Mutating a minibinder against a Nocardia YCII-related domain-containing protein

An arginine projecting from a helix, next to the exposed edge of a β-strand, was the most distinctive residue of the site on this target, a YCII-related domain-containing protein from Nocardia. All structures were predicted, and each mutation's effect was inferred from a model's assessment of the interface, not measured.

Target sequence: MAHLMYFKKIRDELTEVEYLWGPSREQLDSSLVIDKRTFAALPGPPDSPAGQIILRARRGSEWPEVGVIAS

Starting minibinder, 83 residues: SIFDFLGSNVFFVKDADDEGIYEGEIYEYDKDGNIIYEADATINLSAFTKLDETVTFKGKTFEVWKLNTDDPDENYYLFVEIN

The arginine was target R56. Beside it, the binder's fourth strand paired with the target's edge strand, through backbone hydrogen bonds from binder D40, T42 and N44 to target V66, V68 and A70. Binder E23 and E28 formed salt bridges with target R59 and R25, respectively, while binder L67, N68, D70 and Y76 met the target's N-terminal segment. This design was the first lead, and each mutant was made from and compared with the current lead.

1. A41Y put tyrosine in the binder's fourth strand, where alanine had only grazed target R56 and V68. Predicted binding was much weaker. The binder could no longer be placed with confidence, perhaps because the ring had no room beside the paired strands.

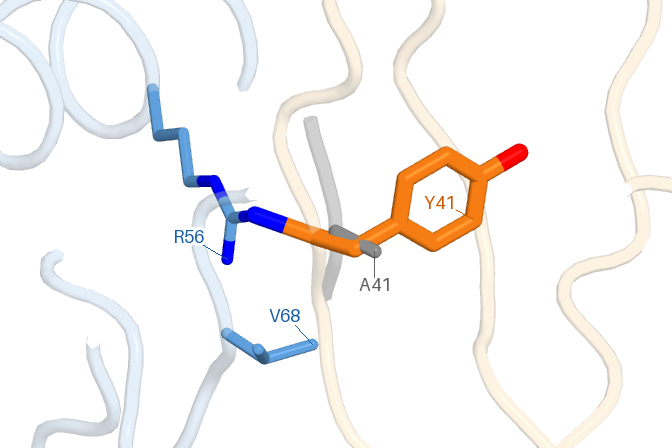
A41Y, with the old side chain in gray, the new one in orange, and target R56 and V68 in blue. Here and below, any dashes link polar atoms that lie close in one sampled model; the text follows the consensus of the predictions, so the two can differ.

2. Y37D replaced a fourth-strand tyrosine that lay against target Y6 and R25 and hydrogen-bonded to the backbone of target G67. The mutant came out far behind in the prediction, with no reliable binding mode. Aspartate was probably too short to reach these partners, and it put a charge where a ring had been.

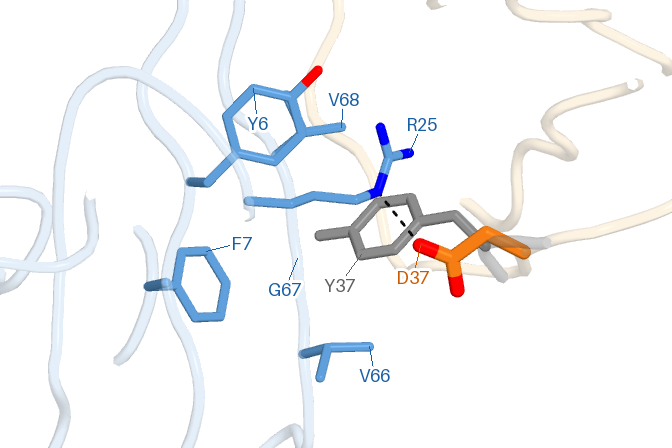
Y37D with target Y6, F7, R25 and V66 to V68.

3. A39V enlarged a fourth-strand alanine resting on target V66 and G67. The modelled interface deteriorated, and the binder's placement became uncertain. Glycine lets a partner come very close to the backbone, so the gap may have fitted a methyl group but not a branched side chain.

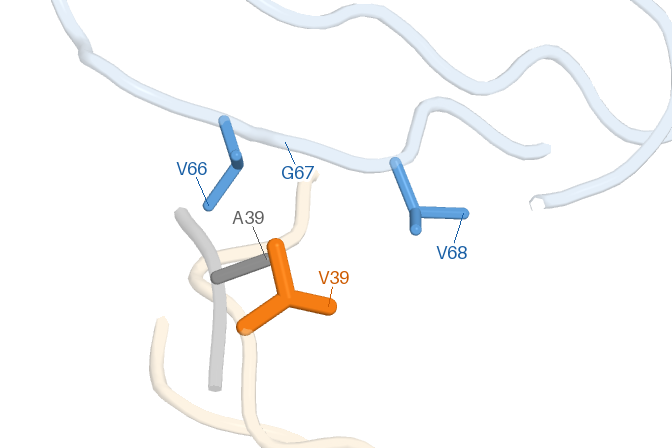
A39V beside target V66, G67 and V68.

4. E28W exchanged the third-strand glutamate that paired with target R25 for tryptophan. Predicted affinity fell. The indole lay against R25, but the salt bridge was gone and binder Y37 lost contact with target Y6. Packing on this arginine seemed a poor substitute for matching its charge.

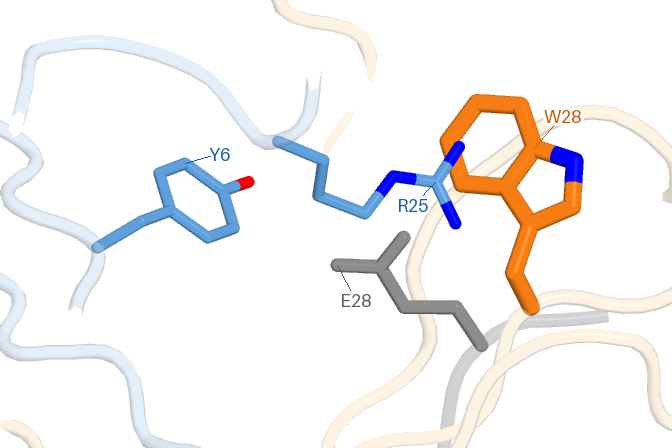
E28W with target Y6 and R25.

5. A41V placed valine at the fourth-strand position where alanine lightly brushed target R56 and V68. The mutation was predicted to be very harmful, and no dependable complex emerged. Together with A41Y, this suggested a space too tight for even a modest increase in bulk.

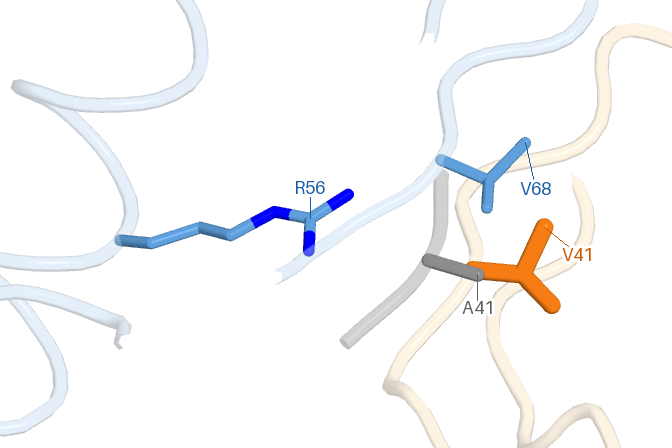
A41V near target R56 and V68.

6. E74G removed the side chain of a binder loop glutamate that had no consistent contact with the target. Predicted binding was about the same. Glycine made no lasting contact either, as expected of a position outside the interface, and the starting design remained the current lead.

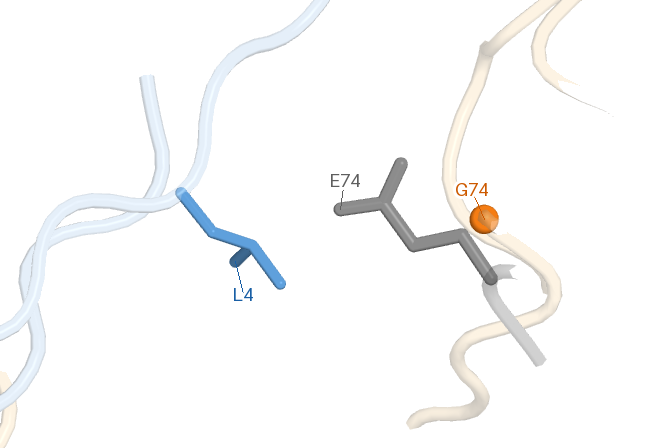
E74G, shown with target L4.

7. E23L swapped the second-strand glutamate that formed a salt bridge with target R59 for leucine. The modelled interface improved, and this mutant became the current lead. Leucine nestled against both target R56 and R59, probably using the nonpolar stems of the two arginines. Elsewhere, binder F11 gained contact with target V68 and A70, and binder T42 with target I69. Binder T42 lost its hydrogen bond to R56, and binder Y37 and I43 moved off target Y6 and A70, respectively. Some of the benefit may therefore have come from a resettling of the interface.

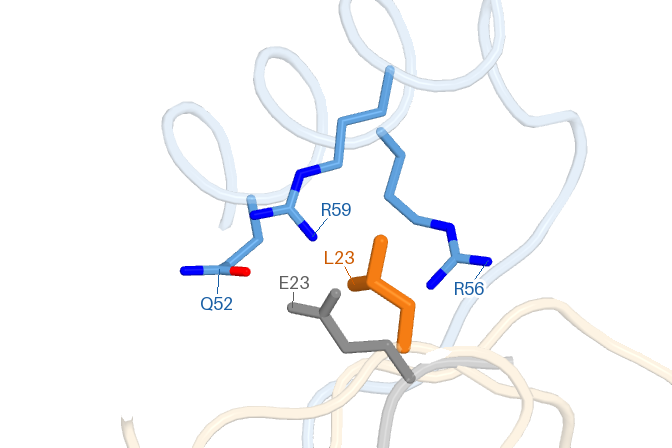
E23L with target Q52, R56 and R59.

8. N68E, made with L23 now in place, changed a loop asparagine whose backbone hydrogen-bonded to that of target A2. It came out behind the current lead in the prediction. Glutamate kept the same backbone bond, so the contacts did not explain the loss.

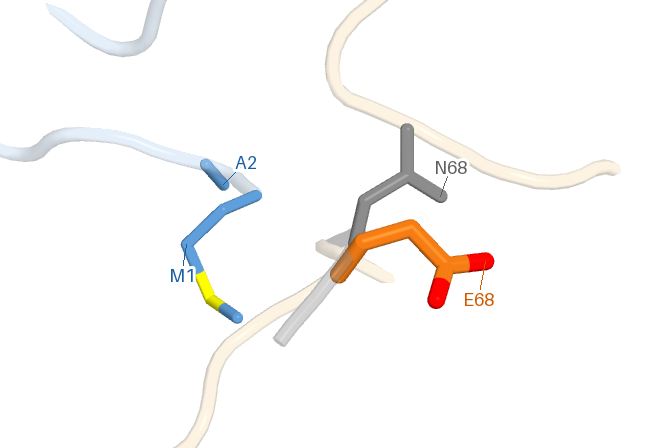
N68E beside target M1 and A2.

9. D40L replaced a fourth-strand aspartate that, in the current lead, lay against target R56, formed a salt bridge with it, and paired through its backbone with target V66 and V68. Predicted affinity fell sharply. Leucine still touched R56, but the salt bridge and the backbone bond to V66 disappeared, and a hydrogen bond gained between binder T42 and target Q52 did not compensate. From this position, the arginine apparently needed a countercharge.

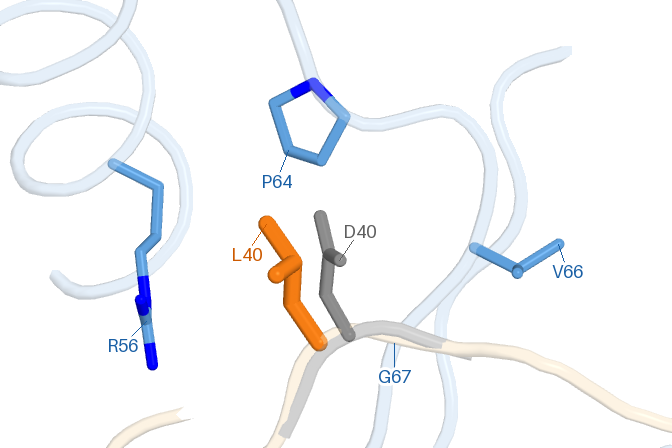
D40L with target R56, P64, V66 and G67.

10. Y76P put proline in the eighth strand, in place of a tyrosine that touched target L4 and hydrogen-bonded to target Y6. The mutation was predicted to be harmful. Proline still met L4 but lost the hydrogen bond. Binder F11 and Y37 picked up contacts with target L4 and Y6, respectively, while binder D40 lost its backbone bond to target V66. Because proline lacks a backbone NH and suits strands poorly, it may also have distorted the binder's sheet.

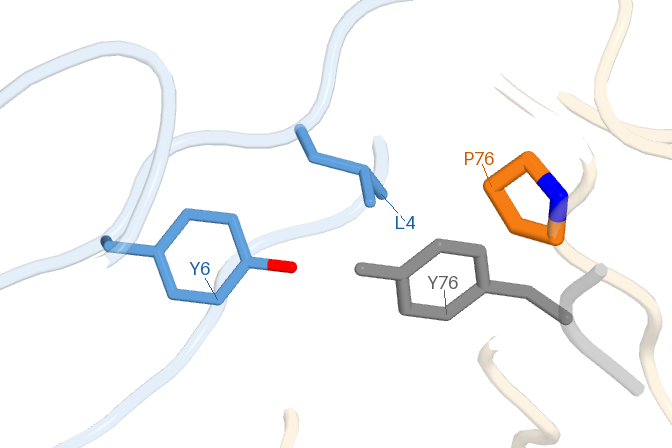
Y76P near target L4 and Y6.

11. T42I substituted isoleucine for a fourth-strand threonine that touched target Q52 and I69 and paired through its backbone with target V68 and A70. Predicted binding was much stronger, making E23L/T42I the current lead. Isoleucine kept those contacts and also reached target F7 and R56. Binder D40 shifted its packing from target R56 to P64 while keeping the salt bridge, and binder A41 lost a backbone hydrogen bond to R56. Isoleucine is β-branched like threonine, but larger and nonpolar, so it probably preserved the strand while better filling the pocket between the target's helix and sheet.

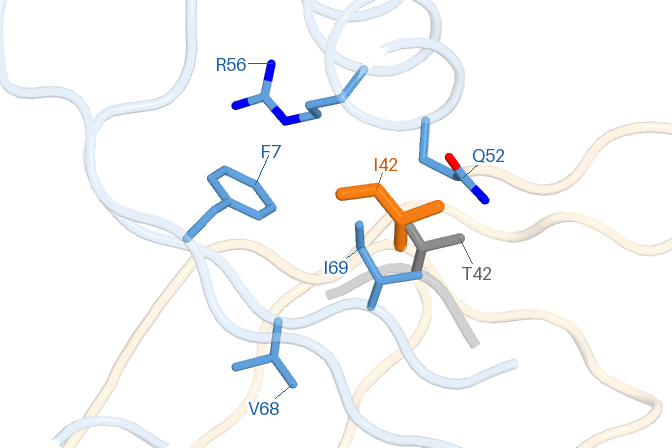
T42I among target F7, Q52, R56, V68 and I69.

12. D40I put isoleucine in place of the aspartate that paired with target R56, touched target P64 and held the backbone of target V66 and V68, while lying near the like charge of target E62. The modelled interface deteriorated badly, leaving no trustworthy placement of the binder. Any relief from repulsion was apparently outweighed. Both nonpolar replacements at this position pointed to the value of the salt bridge.

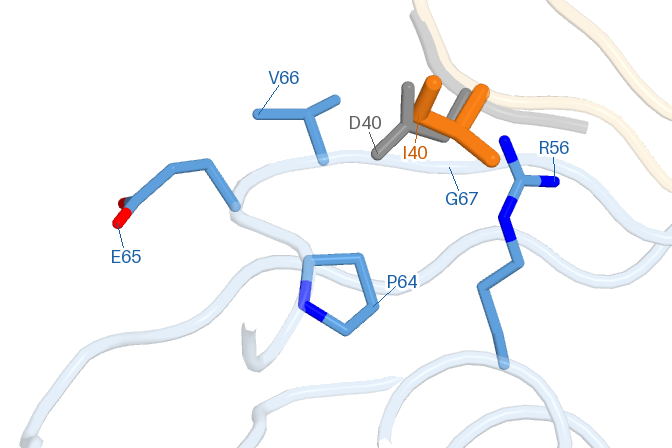
D40I with target R56 and P64 to G67.

13. I42Q introduced glutamine where isoleucine contacted target F7, Q52, R56 and I69. This mutant came out far behind in the prediction. Glutamine retained the backbone pairing and hydrogen-bonded to Q52, but no longer packed against F7, R56 or I69. Binder F11 also left target A70, and binder D15 and D17 lost the salt bridges they made with target R59 in the current lead. Neither the new hydrogen bond nor added packing by binder Y37 and D40 compensated, which supported the idea of a pocket that preferred nonpolar filling.

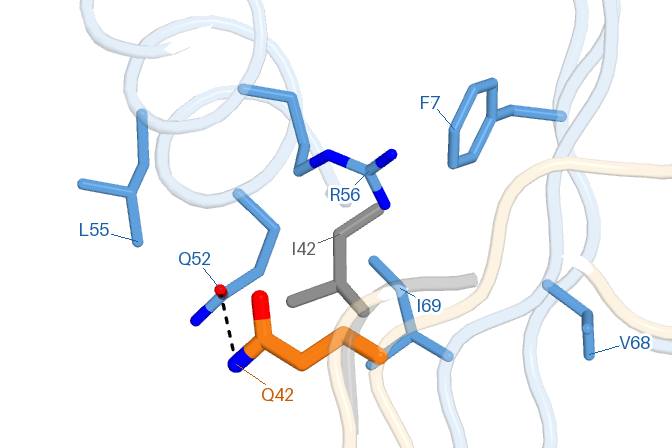
I42Q among target F7, Q52, L55, R56, V68 and I69.

14. F11W enlarged the first-strand phenylalanine that covered target V68 and A70. Predicted affinity fell steeply. Tryptophan touched the same residues, and the only contact lost was between binder N44 and target S71. The larger ring may have nudged the end of the strand pairing, but the contacts did little to explain so large an effect.

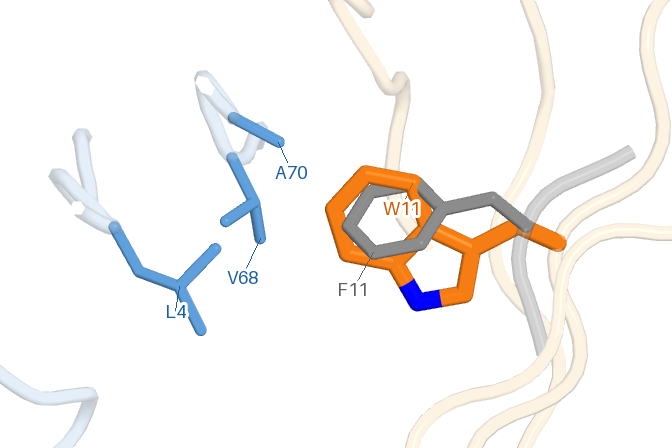
F11W with target L4, V68 and A70.

15. D70E lengthened a binder loop aspartate that leaned on target M1. The mutation was predicted to be harmless but brought no gain, and it was not kept. Glutamate touched M1 as well, suggesting that side-chain length mattered little at this edge of the interface.

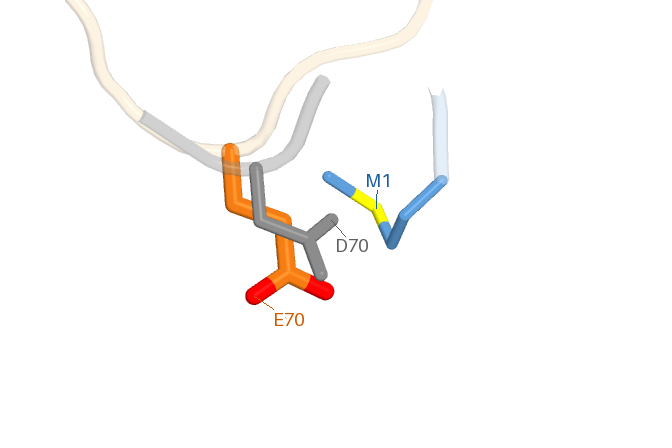
D70E beside target M1.

16. D70N removed the charge from the same aspartate next to target M1. The mutant came out about level with the current lead in the prediction and was also set aside. Asparagine preserved the contact, so the charge seemed dispensable here.

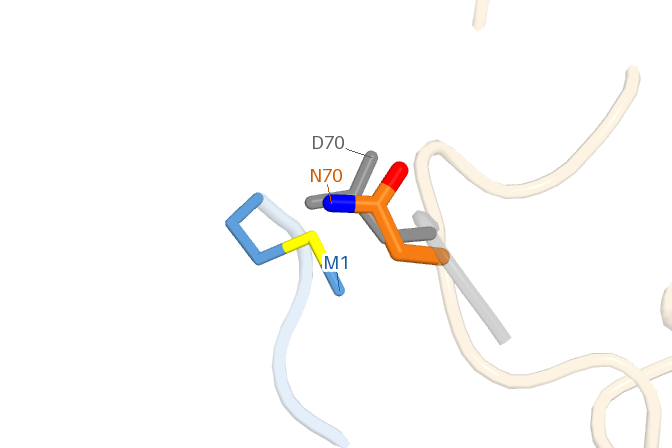
D70N beside target M1.

17. F11V shortened the first-strand side chain lying over target V68 and A70. Predicted binding was far weaker. Valine made no consistent contact with the target. Binder D15 lost its salt bridge with target R59, and binder A39 and D40 came away from target G67 and P64, although binder Y37 and E74 gained contacts with target V66 and L4. With valine apparently too short and tryptophan perhaps too bulky, the position seemed to need a side chain of about phenylalanine's size.

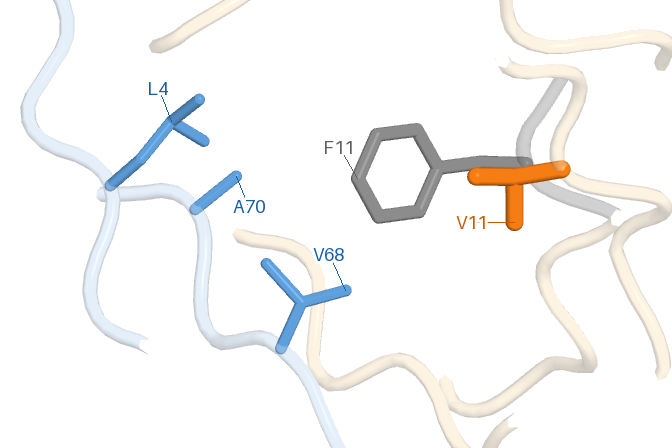
F11V with target L4, V68 and A70.

The best design was E23L/T42I, which came out far ahead of the starting design in the prediction and had a confidently modelled interface.

Final sequence: SIFDFLGSNVFFVKDADDEGIYLGEIYEYDKDGNIIYEADAIINLSAFTKLDETVTFKGKTFEVWKLNTDDPDENYYLFVEIN

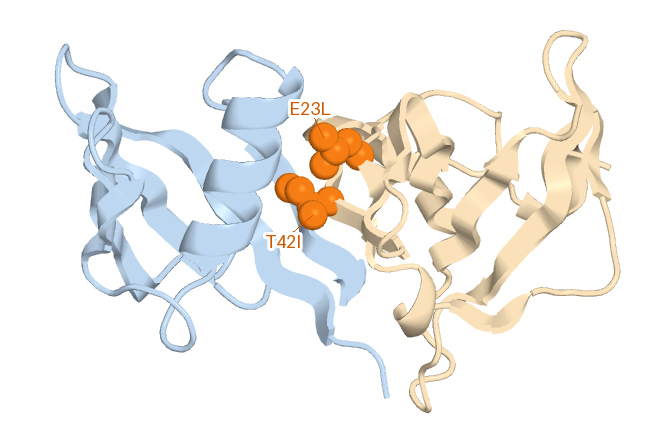
The whole final complex, with the target in pale blue, the binder in pale orange, and the side chains from E23L/T42I as orange spheres.

The predictions favored a binder that extended the target's sheet, pairing binder positions 40, 42 and 44 with the backbone of target V66, V68 and A70. Along that binder strand, they favored isoleucine at 42 for the pocket formed by target F7, Q52, R56 and I69, aspartate at 40 to counter target R56, small alanines at 39 and 41, and tyrosine at 37 against target R25. On the other binder strands, the preferred residues were phenylalanine at 11 over target V68 and A70, leucine at 23 against target R56 and R59, glutamate at 28 opposite target R25, and tyrosine at 76 by target L4 and Y6. The helix arginines thus received both nonpolar packing, from binder L23 and I42, and countercharges, from binder D15, D17 and D40.

Binder loop positions 70 and 74 tolerated the mutations tried. The predictions argued against added bulk at 39 or 41, nonpolar replacements for the acids at 28 or 40, a polar residue at 42, a larger or smaller side chain at 11, an acid at 37 or 68, and proline at 76.